Antibody substitutions against a Mycoplasma Asp23/Gls24 family protein

The site on this Asp23/Gls24 family envelope stress response protein poses a problem of polar recognition. Lysine and arginine side chains lie among acidic residues and exposed loop backbone, with little hydrophobic surface to bury. All structures and outcomes described here are computed, and none has been measured.

Target sequence: MYIDIEKNSKGNLKIESKVINRLVENVILSMTKISDPKNVSSSIYVLDENQLHILATIKIGDEKLQDLNINEDKIFKAIDKTINQTISMKPKNINISYIR

Starting antibody Fv: VH: EVKLHQSGAELVNPGASVKISCKAPGYSIKNSYMEWVKQRPGHGLEWIGEIEAGSGETNYNEKFKDKATFTADTSSNTAYMQLSSLTSDDSAVYYCAKDGFYYWGQGTTVTVSS VL: DIELTQSPSSMYASLGERVTITCKASQDIEIYLNWFQQKPGKSPKTLIYHTSLLADGVPSRFSGSGSGQDYSLIISSLEFEDMGIYYCLQQDSEPYTFGGGTKLELK

A model of the two together, with the target as the first chain:
Amino acid sequence: MYIDIEKNSKGNLKIESKVINRLVENVILSMTKISDPKNVSSSIYVLDENQLHILATIKIGDEKLQDLNINEDKIFKAIDKTINQTISMKPKNINISYIR
Amino acid sequence: EVKLHQSGAELVNPGASVKISCKAPGYSIKNSYMEWVKQRPGHGLEWIGEIEAGSGETNYNEKFKDKATFTADTSSNTAYMQLSSLTSDDSAVYYCAKDGFYYWGQGTTVTVSS
Amino acid sequence: DIELTQSPSSMYASLGERVTITCKASQDIEIYLNWFQQKPGKSPKTLIYHTSLLADGVPSRFSGSGSGQDYSLIISSLEFEDMGIYYCLQQDSEPYTFGGGTKLELK
């Protein structure tokens, strides 16, 4: 699935949603103690003409968030910065959902 | 600290089967992928495959698909790998690992007699 | 299958020396590279996961870096206990694959 990510006087830039999902997953995995990449997934959707919404799902099992070095505010800031720097978008919303 | 305990060394005849266990005392394996790795001189480390213990979902390296079978018992907190139709090429040290290869068992040596 | 090529295959280094071991992947593997140390008769021990994250209990003289296809493990000041074989592993794509190893020996 392709998502319009930038509009300017030169036209639209498109990107595959899986690329955005990989960026989000990489950020989370790079700043937490989640050692198995399969424990982090991301989905995105676009609402209201290019409002990018990001949902990250983290499988934590019986672990505590502190033991996995999960700091939501830092993660949100890192995702926002990475998406803005990479594809020139500012996400409208970034949420994290936890699965035991 | 997670410590994985594997079953002891095996000396077996060609054509036989062996079942290696990997237990994670004190840590649930229910939501974990348990990895299996083969090591022998001249072949380095080879990923055999993995099982998600709670669901039973397996992913096999195609090279080992007809050789290895994974099971898990979440009630005993133990993962298993069965090796079938053993040949001399199956003589190796076998490791289990957990959490994206972060934790490793001590290894199980399998020797197939000639 | 993704090929990981480690360099060098073996080396000698002196105590206190900075050691660099490289791992080159046959395609972009992003952050999904791990480093392990294996001593004779022992199981592998995780040093670095996700390219640059230091595993618990690993001395700070170990570090990892890289991106794309090119990755490095660095020992800033070699100690006697650092002898052994070092392996990289990619977890970007199945089948997961290991590098061929780098044997590190003291002069």

The prefixes H: and L: mark the binder's heavy and light chains, each numbered sequentially, and unprefixed residues belong to the target. Each trial modifies the best design so far, called the parent sequence.

Trial 1. H:N31S replaces a CDR-H1 residue that grazes N39, K59 and R100, and L:L53K a CDR-L2 leucine resting on S30. The pair is expected to improve binding and is carried forward. H:S31 lies against K59 and hydrogen-bonds to it through its own backbone, while L:K53 bonds to the backbone of S30 and T32. A lysine amine plausibly suits these exposed carbonyls, although either substitution could supply the gain.

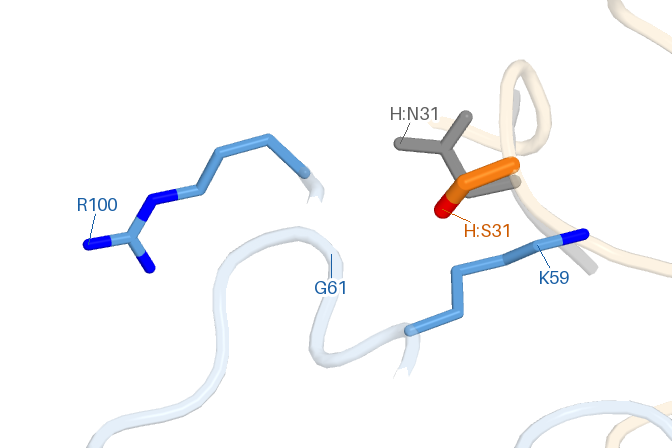
H:N31S beside K59, G61 and R100, with the old side chain gray, the new one orange and target residues blue. Dashes in these pictures mark polar contacts in a single prediction; a bond that most other predictions lack is treated as absent in the text.

Trial 2. L:Y49K removes a framework ring lying on K33 and S35, and L:Y96F alters a CDR-L3 tyrosine at the edge of K38. Once both are in the sequence, predicted affinity is lower. L:K49 bonds to the S35 backbone but leaves K33, L:F96 has no stable contact, and L:K53 loses its bond to T32. Placing another positive charge near K33 and L:K53 may be unfavorable.

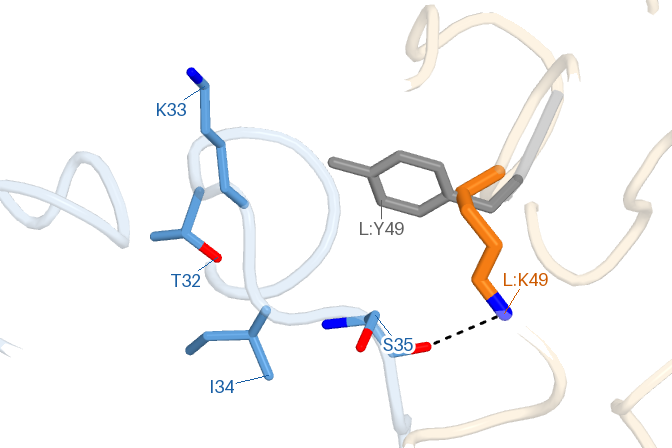
L:Y49K with T32, K33, I34 and S35.

Trial 3. H:S31N restores asparagine against K59, and L:I31K replaces a CDR-L1 isoleucine touching N26 and L29 in the target helix. Swapping these in yields a stronger predicted binder, which becomes the parent sequence. H:N31 keeps the backbone bond and also reaches R100. L:K31 only brushes N26, but its neighbors rearrange: L:Y32 moves its hydrogen bond from N26 to R22, and L:H50 from S35 to N26. The benefit may therefore be partly indirect.

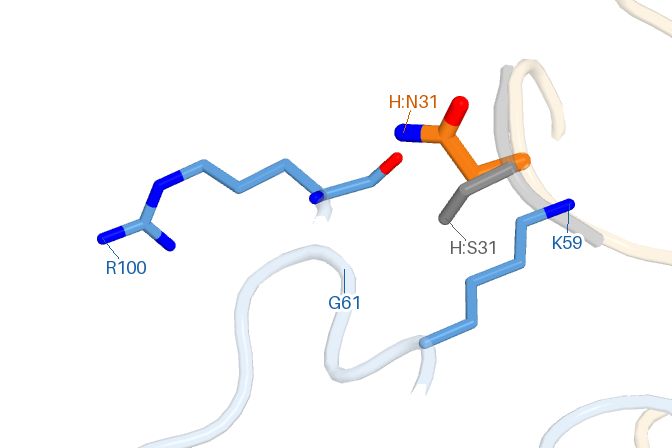
H:S31N with K59, G61 and R100.

Trial 4. H:Y33F removes the hydroxyl from a CDR-H1 ring on K38, and L:D56S replaces the CDR-L2 salt-bridge partner of K33. In the modelled complex, this is an affinity-reducing change. H:F33 still rests on K38, whereas L:S56 has no lasting contact and L:K53 trades backbone bonds at L29 and I34 for S30. The lost ion pair is a likely cause.

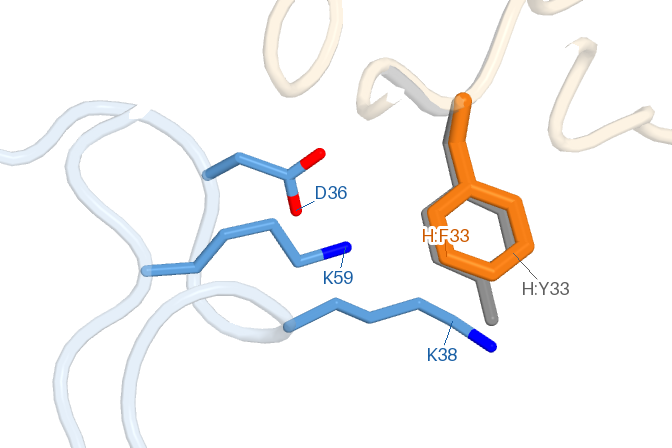
H:Y33F with D36, K38 and K59.

Trial 5. H:S28H changes a CDR-H1 serine just within reach of D62, and L:H50W replaces the CDR-L2 histidine that bonds to N26 and leans on L29. The variant is predicted to bind less strongly than the parent sequence. H:H28 remains peripheral. L:W50 covers L29 and S30 but makes no bond to N26, and L:K53 loses its bond to L29, suggesting that the larger ring disturbs a polar network.

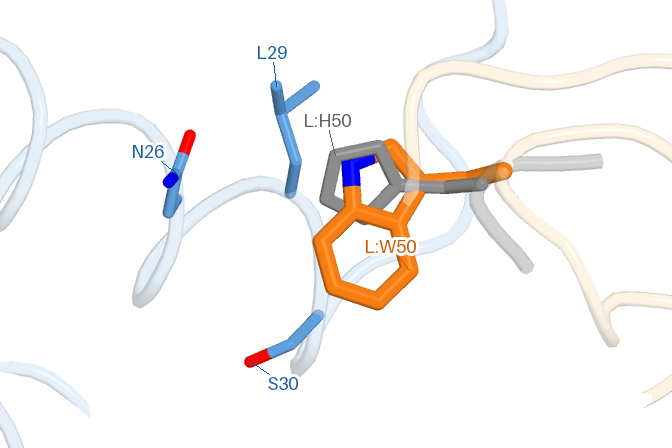
L:H50W with N26, L29 and S30.

Trial 6. H:Y33F and L:Y96F together remove the hydroxyls from a tyrosine resting on K38 and another skirting it. They are expected to weaken binding greatly. No reliable pose emerges, so contacts cannot explain the result. Each substitution has appeared in a milder loss, which hints that the surroundings of K38 need at least one of these hydroxyls.

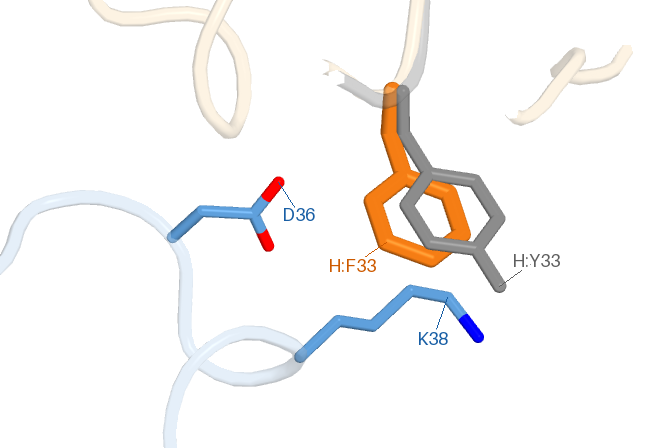
H:Y33F, overlaid on the parent pose, with D36 and K38.

Trial 7. H:N31Y enlarges the residue against K59 and R100, and H:E57T changes a CDR-H2 glutamate with no stable contact. L:E30T replaces a CDR-L1 glutamate paired with R22. With these in place, predicted affinity is higher, and all three are carried forward. H:Y31 keeps the backbone bond to K59 and spreads across G61, D62 and R100. L:T30 lies against R22 and hydrogen-bonds to it, while H:T57 stays clear of the target. Broader ring contact and a compact polar partner for R22 may both contribute.

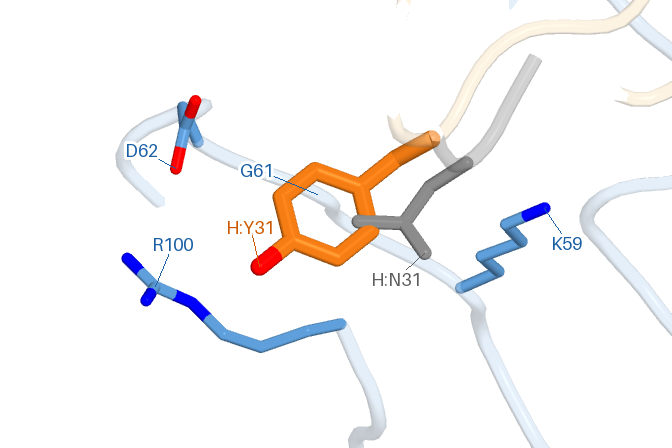
H:N31Y with K59, G61, D62 and R100.

Trial 8. H:S28D puts an acid at the position bordering D62, and L:T30E returns glutamate in place of the threonine bonded to R22. Swapping these in leaves a much weaker predicted binder. The pose shifts, L:E30 fails to recover its salt bridge with R22, and L:E94 loses its own with K38. Since earlier parents accommodate L:E30, repulsion between H:D28 and D62 is a candidate cause, though their contact is marginal.

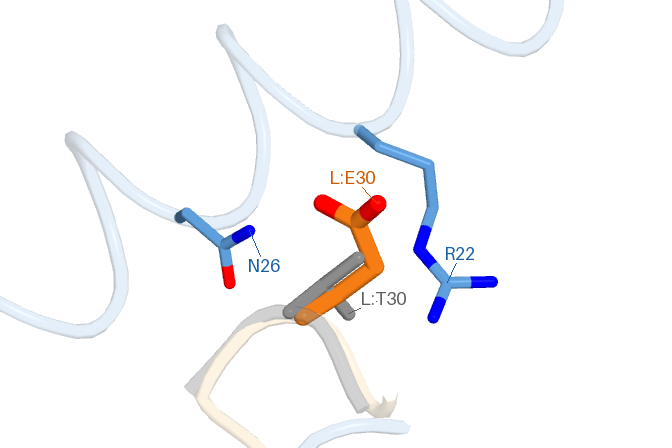
L:T30E with R22 and N26.

Trial 9. H:Y31A removes the ring covering G61, D62 and R100, and L:K53F replaces the lysine now bonded to the backbone of L29, T32 and I34. The computed effect is affinity-reducing. H:A31 retains only the backbone bond to K59, and L:F53 merely rests on S30. Both losses probably matter, as alanine offers little surface and phenylalanine has no side-chain donor for carbonyls.

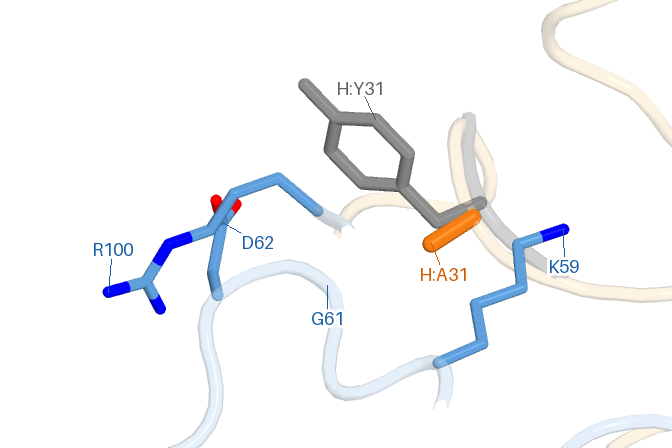
H:Y31A with K59, G61, D62 and R100.

Trial 10. H:Y31G deletes the same ring, H:E52R reverses the charge of the CDR-H2 partner of K59, and L:Y49V shortens the residue on S35. This variant is predicted to bind less strongly than the parent sequence. H:G31 keeps its backbone bond and L:V49 still touches S35, but H:R52 scarcely meets K59. A new bond from L:Y96 to K38 apparently does not offset the lost ring contact and salt bridge.

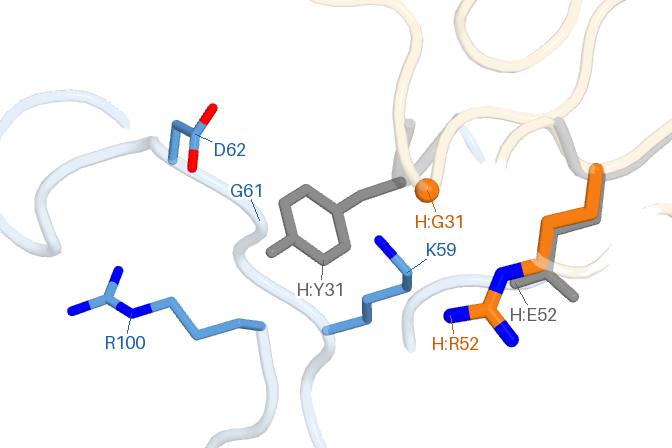
H:Y31G and H:E52R with K59, G61, D62 and R100.

Trial 11. L:H50V replaces the histidine on N26 and L29, and L:Q91Y a CDR-L3 glutamine against P37. The pair is expected to weaken binding sharply. L:V50 only skims L29 and I34, while L:Y91 stays on P37. The L:Y32 bond to R22 and the L:E94 bridge to K38 disappear, although H:E35 gains a bridge to K38. A gap by the helix or crowding at P37 could underlie this rearrangement.

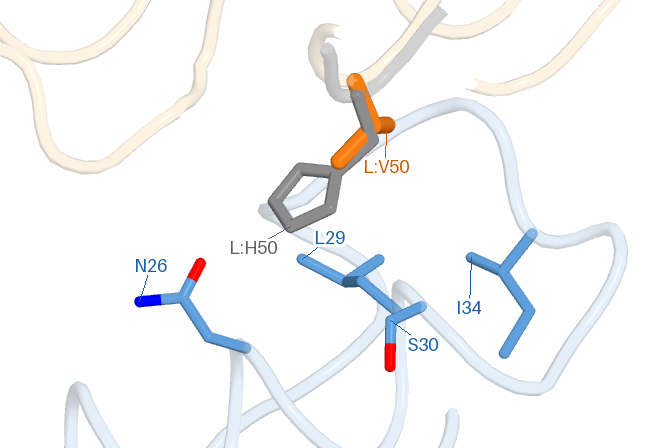
L:H50V with N26, L29, S30 and I34.

Trial 12. H:Y33W enlarges the ring on K38, and L:T30Y replaces the threonine bonded to R22 and N26. L:Y32N removes a CDR-L1 ring that bonds to R22 and also covers L29 and P37. Once these are introduced, modelled affinity is lower. H:W33 remains on K38 and L:Y30 on R22, but L:N32 reaches only P37. Neither light-chain position now hydrogen-bonds to the helix, which likely accounts for part of the decline.

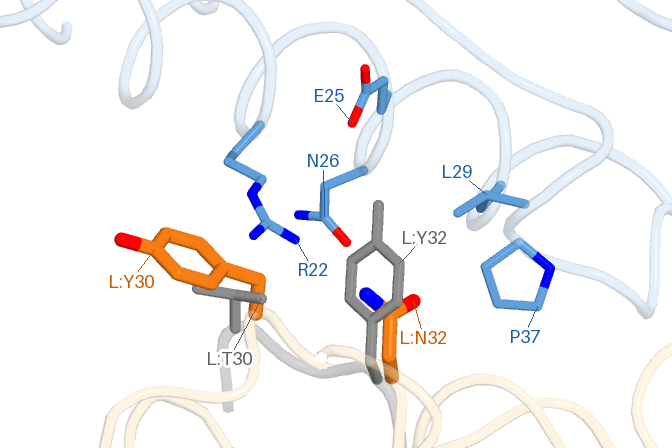
L:Y32N and L:T30Y with R22, E25, N26, L29 and P37.

Trial 13. H:S28Y places a ring at the position near D62, and L:H50E puts an acid in place of the histidine on N26 and L29. Swapping these in gives a far weaker predicted binder. The pose is too uncertain to interpret. Variants with tryptophan, valine or glutamate here all fall behind, consistent with a preference for histidine, although each carries another substitution.

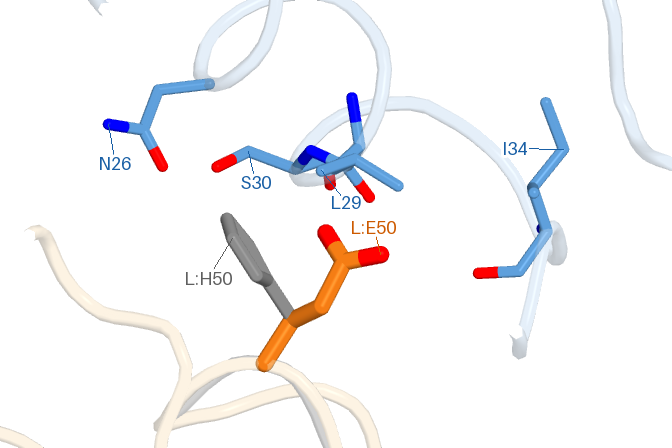
L:H50E, overlaid on the parent pose, with N26, L29, S30 and I34.

Trial 14. H:Y33N, H:Y102G and L:Y32M remove tyrosines that contact, respectively, K38, S35 (from CDR-H3), and R22, L29 and P37. The combination is predicted to be strongly affinity-reducing. No dependable pose is obtained. Losing aromatic surface across the center of the site is a plausible cause, but the contributions cannot be separated.

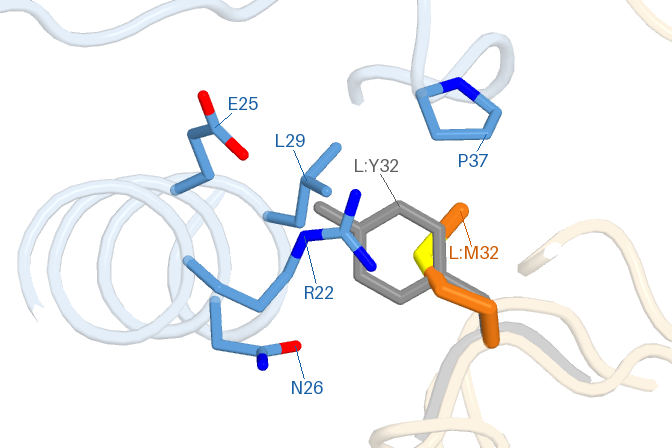
L:Y32M, overlaid on the parent pose, with R22, E25, N26, L29 and P37.

Trial 15. L:K53Y replaces the lysine bonded to the backbone of L29, T32 and I34, and L:D56W the aspartate paired with K33. The variant is predicted to bind far less strongly than the parent sequence. Its placement on the target is unresolved. Both positions also change in earlier, milder losses, suggesting that this loop favors charged partners over rings.

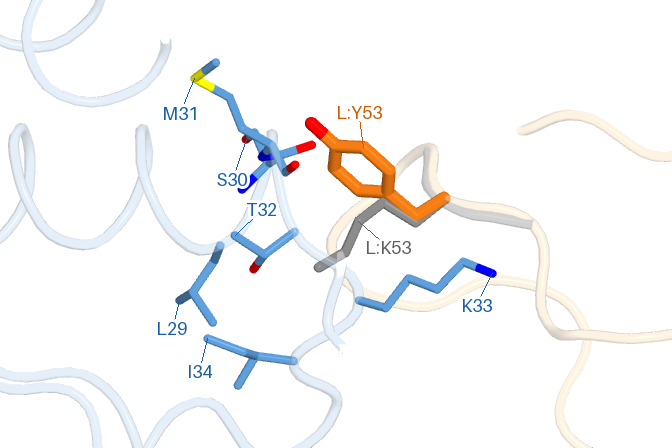
L:K53Y, overlaid on the parent pose, with L29, S30, M31, T32, K33 and I34.

The best design is that of trial 7, carrying H:N31Y, H:E57T, L:E30T, L:I31K and L:L53K. It is predicted to bind far better than the starting antibody, with a confidently modelled interface.

Final sequence: VH: EVKLHQSGAELVNPGASVKISCKAPGYSIKYSYMEWVKQRPGHGLEWIGEIEAGSGTTNYNEKFKDKATFTADTSSNTAYMQLSSLTSDDSAVYYCAKDGFYYWGQGTTVTVSS VL: DIELTQSPSSMYASLGERVTITCKASQDITKYLNWFQQKPGKSPKTLIYHTSKLADGVPSRFSGSGSGQDYSLIISSLEFEDMGIYYCLQQDSEPYTFGGGTKLELK

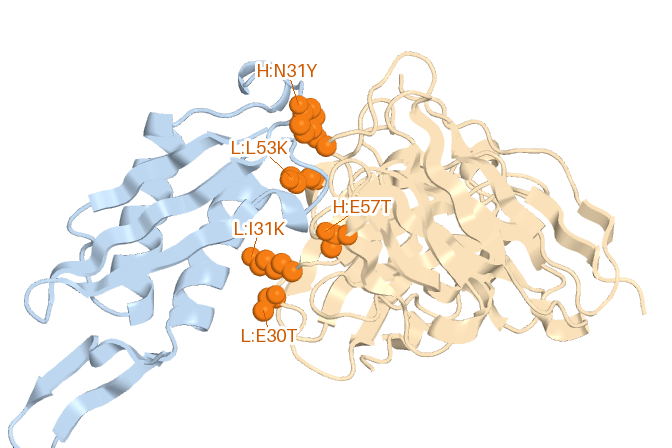
The final complex, with the target pale blue, the binder pale orange and side chains that differ from the start as orange spheres.

The predictions favor acidic partners for this target's basic residues: H:E50 and L:E94 for K38, H:E52 for K59, L:D56 for K33 and L:D92 for R22. Tyrosines supply the contact surface, with H:Y31 over G61, D62 and R100, H:Y33 on K38, L:Y32 across R22, L29 and P37, and H:Y102 and L:Y49 on S35. The helix and adjoining loop suit hydrogen-bonding side chains, namely L:T30 for R22, L:H50 for N26 and L:K53 for exposed backbone. Although no trial isolates a single substitution, the predictions argue against rings in place of L:K53 or L:D56, replacing L:H50, shrinking H:Y31, removing both tyrosine hydroxyls near K38, and placing like charges opposite K59 or D62.